# Substitutions in an antibody Fv against a PRC-barrel protein

The surface this antibody covered was strongly charged: acidic loops with short strands and several lysines and arginines close by. It belongs to a PRC-barrel domain-containing protein from Tersicoccus, and the sequence may represent just one domain.

Target: MSPDIRIDSLLGRTVLDEAGEKVGKIGQVYLDNENGAPTWVTVKTRGKHAFVPIGLLGHTDDGATVPFSAEVLKDSPEVDVAKDLNRGREDVLYRYYGVTREQADQRASEAGHRYVRPGADDGDSLR

Starting Fv: VH: EVQLQQSGTVLARPGASVKMSCEASGYTFTDHAMHWLKKRPGQGLEWIGTINIDKGKASYNQRFKGKAKLTAVTSTSTAYMELSSLTNEDSAVYYCTRQHSVDNNTAGFGYWGQGTTLTVSS VL: DIQMTQTTSSLSASLGDRVTISCRASQDVDNELTWYQQKPDGTVKLLIYYASNLASGVPSRFSGSGSGTDYSLTISNLEQEDVANYFCQQDEESPATFGGGTKLEIK

All structures and binding changes described here came from computation, and none was observed experimentally. Antibody residues are marked VH or VL and numbered sequentially along each chain; unmarked residues belong to the target.

At the start, CDR-H2 lay against the loop from Glu18 to Glu21, while CDR-H3 reached Arg13, Thr14 and Asp61 to Gly63. Acidic VL residues formed salt bridges with Lys22 and Lys25. Each step was built on, and compared with, the best design so far, called the reference.

## Step 1: VH Lys57Ala, VH Thr106Pro, VL Asp91Tyr

Together these substitutions ranked better than the start and became the reference. In CDR-H2, VH Ala57 touched Ala19 as well as Glu18. In CDR-H3, VH Pro106, which has no backbone NH, gave up threonine's backbone hydrogen bond with Asp62 and rested on Thr14. In CDR-L3, VL Tyr91 replaced a salt bridge to Lys22 with a hydrogen bond from its own backbone, while VL Glu92 paired with Lys25. No single change could be credited.

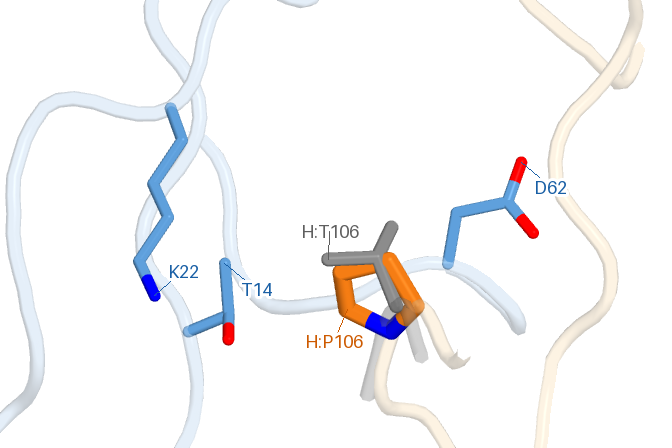
VH Thr106Pro near Thr14, Lys22 and Asp62, with the old side chain gray, the new one orange and target residues blue. Only one of the repeated predictions is pictured each time, with dashes for its possible hydrogen bonds; some don't hold up in repeat predictions, and the text doesn't count them.

## Step 2: VH Thr50Leu, VH Lys55Gln

With this CDR-H2 pair, the modelled interface deteriorated. VH Leu50 covered Ala19, Gly20 and Glu21 as threonine had, and VH position 55 remained peripheral. However, VH Asn52 lost its backbone hydrogen bond with Ala19, and VH Ala57 left Glu18. The larger leucine may have nudged the loops apart.

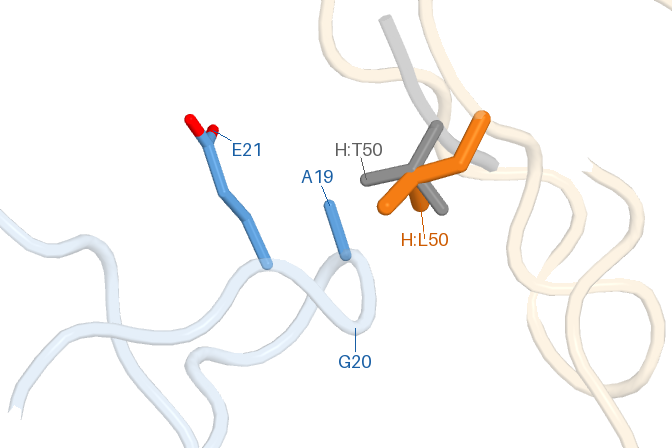
VH Thr50Leu beside Ala19, Gly20 and Glu21.

## Step 3: VH Ser101Pro, VL Tyr91Asn

These substitutions brought a predicted gain and were carried forward. VH Pro101 lay against Asp61, dropping serine's hydrogen bonds to Asp62 and the Asp61 backbone. VL Asn91 kept the main-chain bond to Lys22. The contacts did not explain the gain, although proline may have stiffened CDR-H3 favorably.

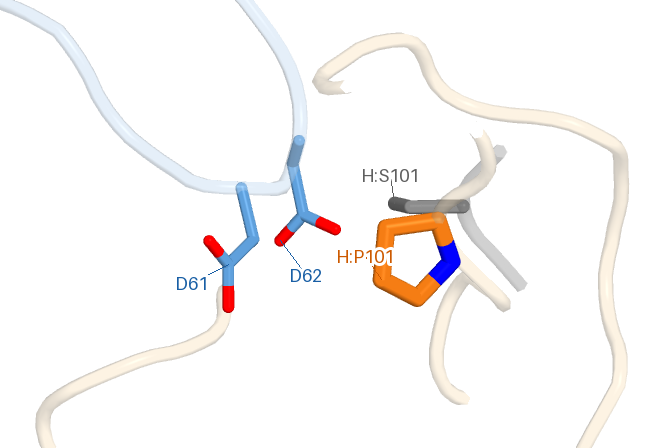
VH Ser101Pro with Asp61 and Asp62.

## Step 4: VH Thr50Arg, VH Ala57Trp, VH Asn104His

This combination ranked far worse, and its position on the target was uncertain. In the reference, VH Thr50 and VH Ala57 sat against the Ala19 loop, and VH Asn104 bonded to Gly63, backbone to backbone. All the replacements were larger, so crowding was a plausible cause.

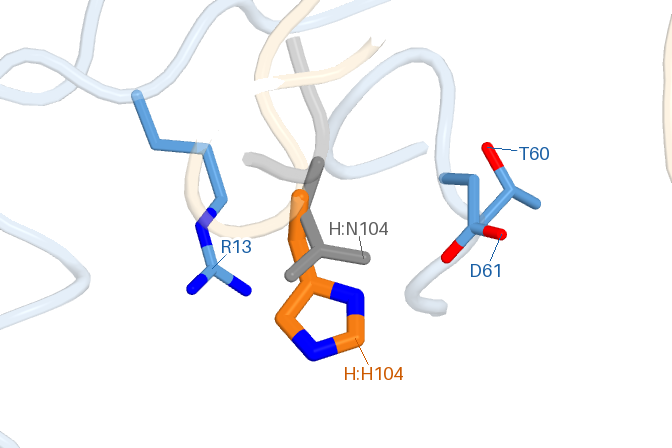
VH Asn104His near Arg13, Thr60 and Asp61.

## Step 5: VH Asn52Asp, VH Ala57Trp, VH Pro106Phe

A large predicted loss followed these substitutions, with no reliable binding geometry. VH Asn52 had hydrogen-bonded to the backbones of Glu18 and Ala19; aspartate lacks its side-chain donor and brings negative charge to an acidic loop. The aromatic rings may also have been too bulky near Ala19 and Thr14.

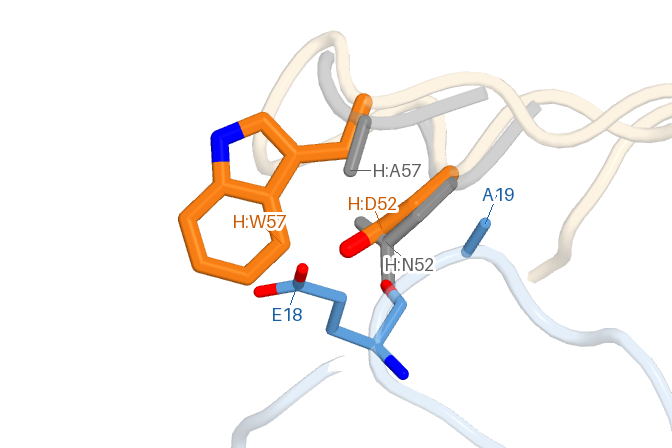
VH Ala57Trp and VH Asn52Asp by Glu18 and Ala19, overlaid on the reference pose.

## Step 6: VH Asn52Asp, VH Lys55Glu, VL Glu93Val

The modelled interface deteriorated sharply with this set, leaving no trustworthy placement. Both VH substitutions added negative charge near Glu18, where repulsion would be expected. VL Val93 also could not replace glutamate's salt bridge to Arg46.

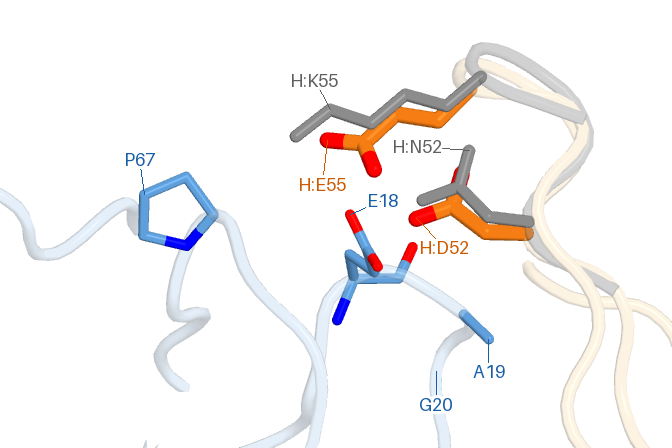
VH Asn52Asp and VH Lys55Glu near Glu18, Ala19, Gly20 and Pro67, overlaid on the reference pose.

## Step 7: VH Ala57Ser, VH Ser59Tyr, VL Glu32Arg

This variant ranked far worse and could not be docked with confidence. VL Glu32, in CDR-L1, had paired with Lys22 and Lys25, which would probably repel arginine. Tyrosine may also have been too long to reproduce the hydrogen bond from VH Ser59 to Glu21. VH Ala57Ser, beside Glu18 and Ala19, was chemically milder.

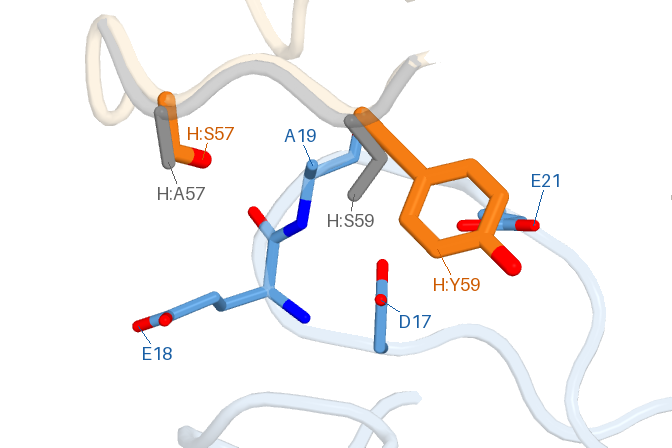
VH Ser59Tyr and VH Ala57Ser near Asp17, Glu18, Ala19 and Glu21, overlaid on the reference pose.

## Step 8: VH Ile51Phe, VH Asn52Arg, VH Pro101His

Combining these gave a large predicted loss. VH Arg52 still bonded to the Glu18 backbone, but the main-chain bond with Ala19 disappeared, and VH Phe51 made no lasting contact. VH His101 hydrogen-bonded to Asp62, yet VH Asn105 lost its backbone bond with Asp61, and VH Asp31 came close to that same negative charge. The larger side chains seemed to disturb the fit of both loops.

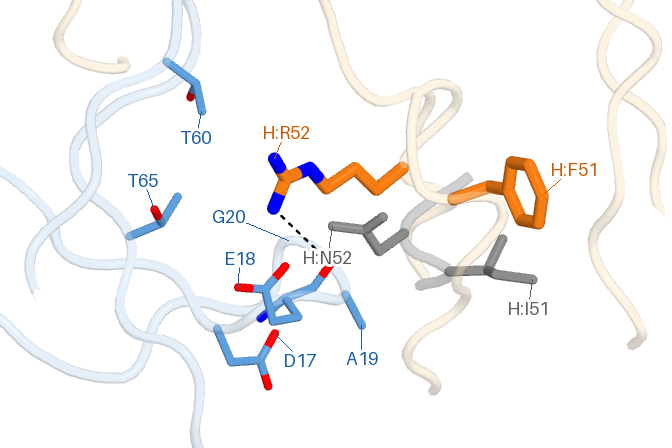
VH Asn52Arg and VH Ile51Phe near Asp17, Glu18, Ala19, Gly20, Thr60 and Thr65.

## Step 9: VH Gln99Phe, VH His100Tyr, VL Ala55Tyr, VL Glu93Trp

With these aromatic substitutions the modelled interface improved, giving a new reference. VH Phe99 settled against Asp62, which glutamine had only grazed. VL Trp93 exchanged the Arg46 salt bridge for packing against Thr45 and Arg46, a good chemical match because indole rings can lie along arginine side chains. VL Glu92 gained a salt bridge to Lys22. Neither tyrosine touched the target consistently, and the individual contributions remained unresolved.

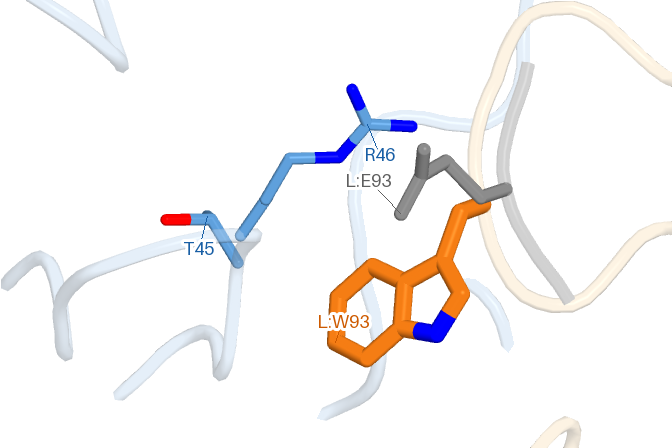
VL Glu93Trp beside Thr45 and Arg46.

## Step 10: VH Pro101Lys, VH Asp103Ile, VH Asn105Gln

These CDR-H3 substitutions ranked far worse, without a dependable model of the complex. VH Asn105 had touched Arg13 and hydrogen-bonded to Thr14 and the Asp61 backbone, an arrangement the longer glutamine may not have fitted. The variant also removed the proline against Asp61 and a negative charge on the fringe of Arg13.

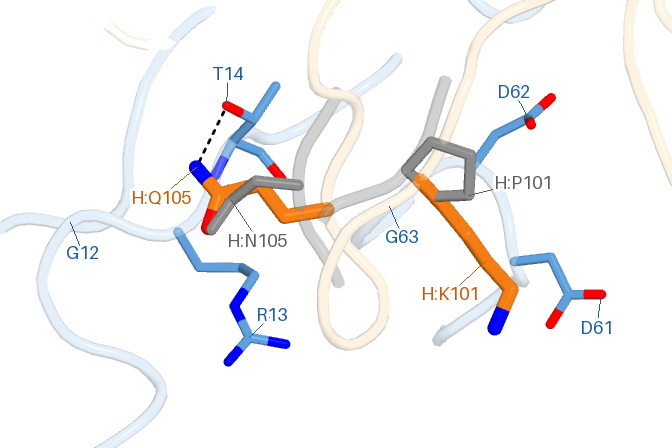
VH Asn105Gln and VH Pro101Lys near Gly12, Arg13, Thr14, Asp61, Asp62 and Gly63.

## Step 11: VH Pro106Ala, VL Asn91Asp, VL Glu92Asp

The result of this set was a predicted loss. VH Ala106 left Thr14 and restored the starting backbone bond with Asp62, while VL Asp91 recovered its salt bridge to Lys22. VL Asp92, apparently too short, lost glutamate's bridges to Lys22 and Lys25. Regaining old contacts did not guarantee a better design.

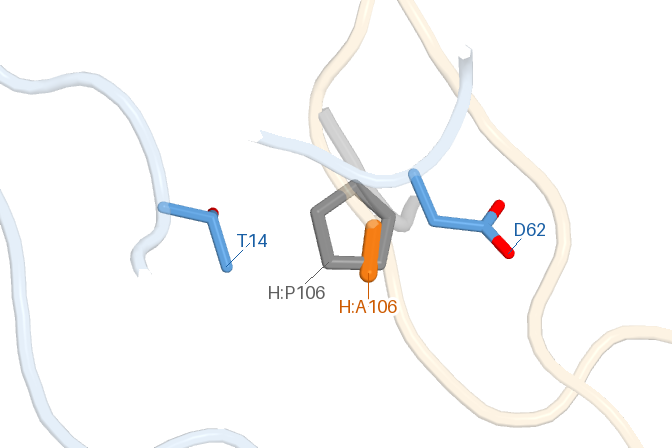
VH Pro106Ala with Thr14 and Asp62.

## Step 12: VH Thr50Asn, VH Asp103Ile

This pair ranked far worse, and the binding mode was unresolved. VH Thr50 had fitted against Ala19, Gly20 and Glu21, hydrogen-bonding to the Ala19 backbone. Leucine, arginine and asparagine there all appeared in poorer designs, suggesting a preference for threonine's compact shape. But VH Asp103Ile, near Arg13, also featured in step 10 and could equally have been responsible.

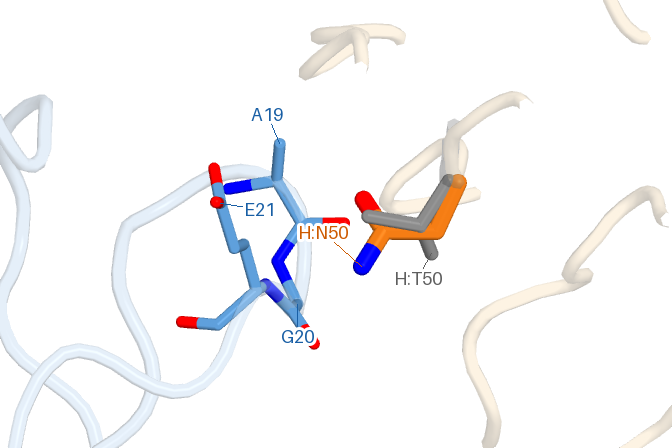
VH Thr50Asn by Ala19, Gly20 and Glu21, overlaid on the reference pose.

## Step 13: VH Ala57Ser, VL Asn91Glu

Under these substitutions the modelled interface deteriorated. Both positions kept their contacts, VH Ser57 with Glu18 and Ala19, and VL Glu91 with Lys22 through its backbone. Elsewhere, VH Thr50 lost its hold on Ala19, and VH Ser59 its packing against Glu21, hinting at a shift along that loop.

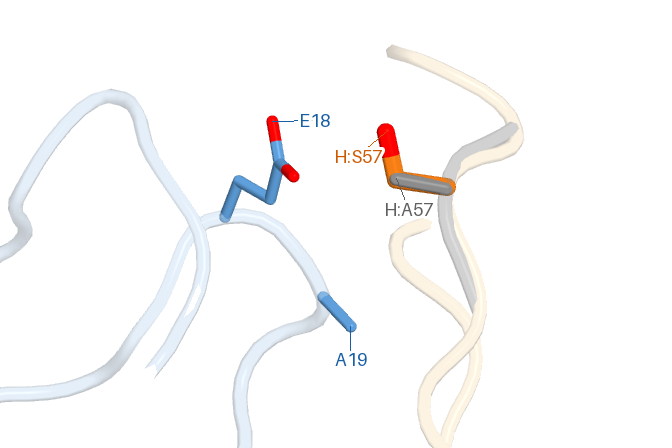
VH Ala57Ser beside Glu18 and Ala19.

## Step 14: VH Asp31Ala, VL Asp30Glu

This pair ranked about level with the reference and was not kept. In CDR-H1, VH position 31 only brushed Asp62 before and after. In CDR-L1, the longer VL Glu30 switched its salt bridge from Lys25 to Lys44, apparently an even trade.

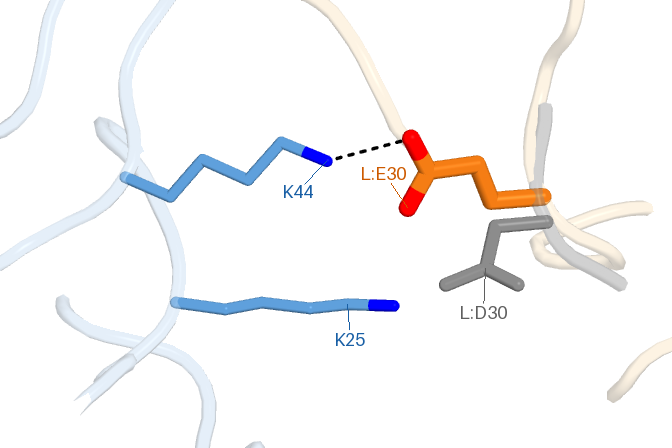
VL Asp30Glu with Lys25 and Lys44.

## Step 15: VH Asn105Thr, VL Glu92Thr

These substitutions produced a large predicted loss. VH Thr105 lost asparagine's hydrogen bonds to Thr14 and Asp61 and its packing on Arg13. Neutral VL Thr92 merely skimmed Lys22, with no salt bridge to it or Lys25. Threonine probably lacked the reach for either role.

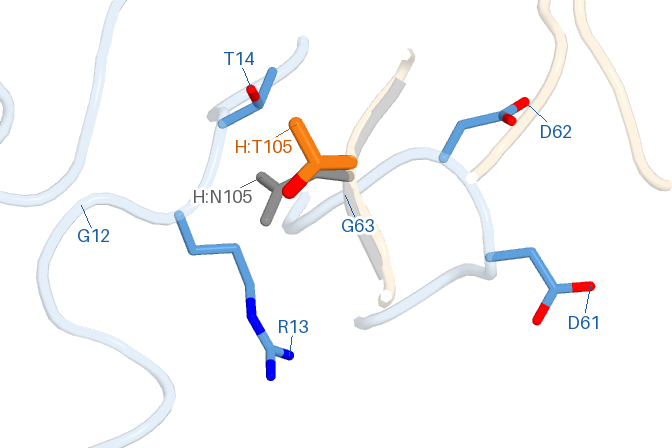
VH Asn105Thr near Gly12, Arg13, Thr14, Asp61, Asp62 and Gly63.

## The resulting design

The step 9 design was the best overall, ranking far better than the start with a confidently predicted interface. It carried VH Lys57Ala, Gln99Phe, His100Tyr, Ser101Pro and Thr106Pro, plus VL Ala55Tyr, Asp91Asn and Glu93Trp.

Final Fv: VH: EVQLQQSGTVLARPGASVKMSCEASGYTFTDHAMHWLKKRPGQGLEWIGTINIDKGAASYNQRFKGKAKLTAVTSTSTAYMELSSLTNEDSAVYYCTRFYPVDNNPAGFGYWGQGTTLTVSS VL: DIQMTQTTSSLSASLGDRVTISCRASQDVDNELTWYQQKPDGTVKLLIYYASNLYSGVPSRFSGSGSGTDYSLTISNLEQEDVANYFCQQNEWSPATFGGGTKLEIK

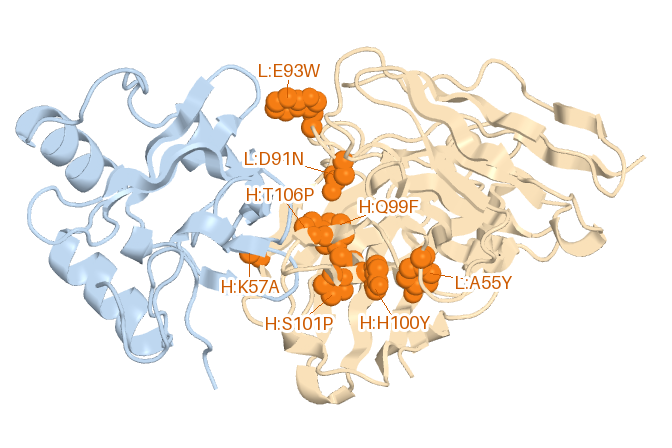
The final complex, with the target pale blue, the Fv pale orange and side chains differing from the start as orange spheres.

## What this target wants

Because substitutions came in groups, these preferences are inferences. Along Glu18 to Glu21, the predictions favored compact side chains: VH Thr50 and VH Asn52 bonding to the target backbone, VH Ala57 packing closely, and VH Ser59 bonding to Glu21.

Around Thr14 and Asp61 to Gly63, they favored hydrogen bonds from VH His32, VH Asn104 and VH Asn105, with packing from VH Phe99, VH Pro101 and VH Pro106. Facing Lys22 and Lys25, they favored glutamates at VL positions 32 and 92 beside a neutral VL Asn91. Either acid appeared acceptable at VL position 30, and VL Trp93 suited Thr45 and Arg46.

The predictions argued against extra bulk or negative charge in CDR-H2, positive charge facing the lysines, and replacing VH Asn105 or shortening VL Glu92.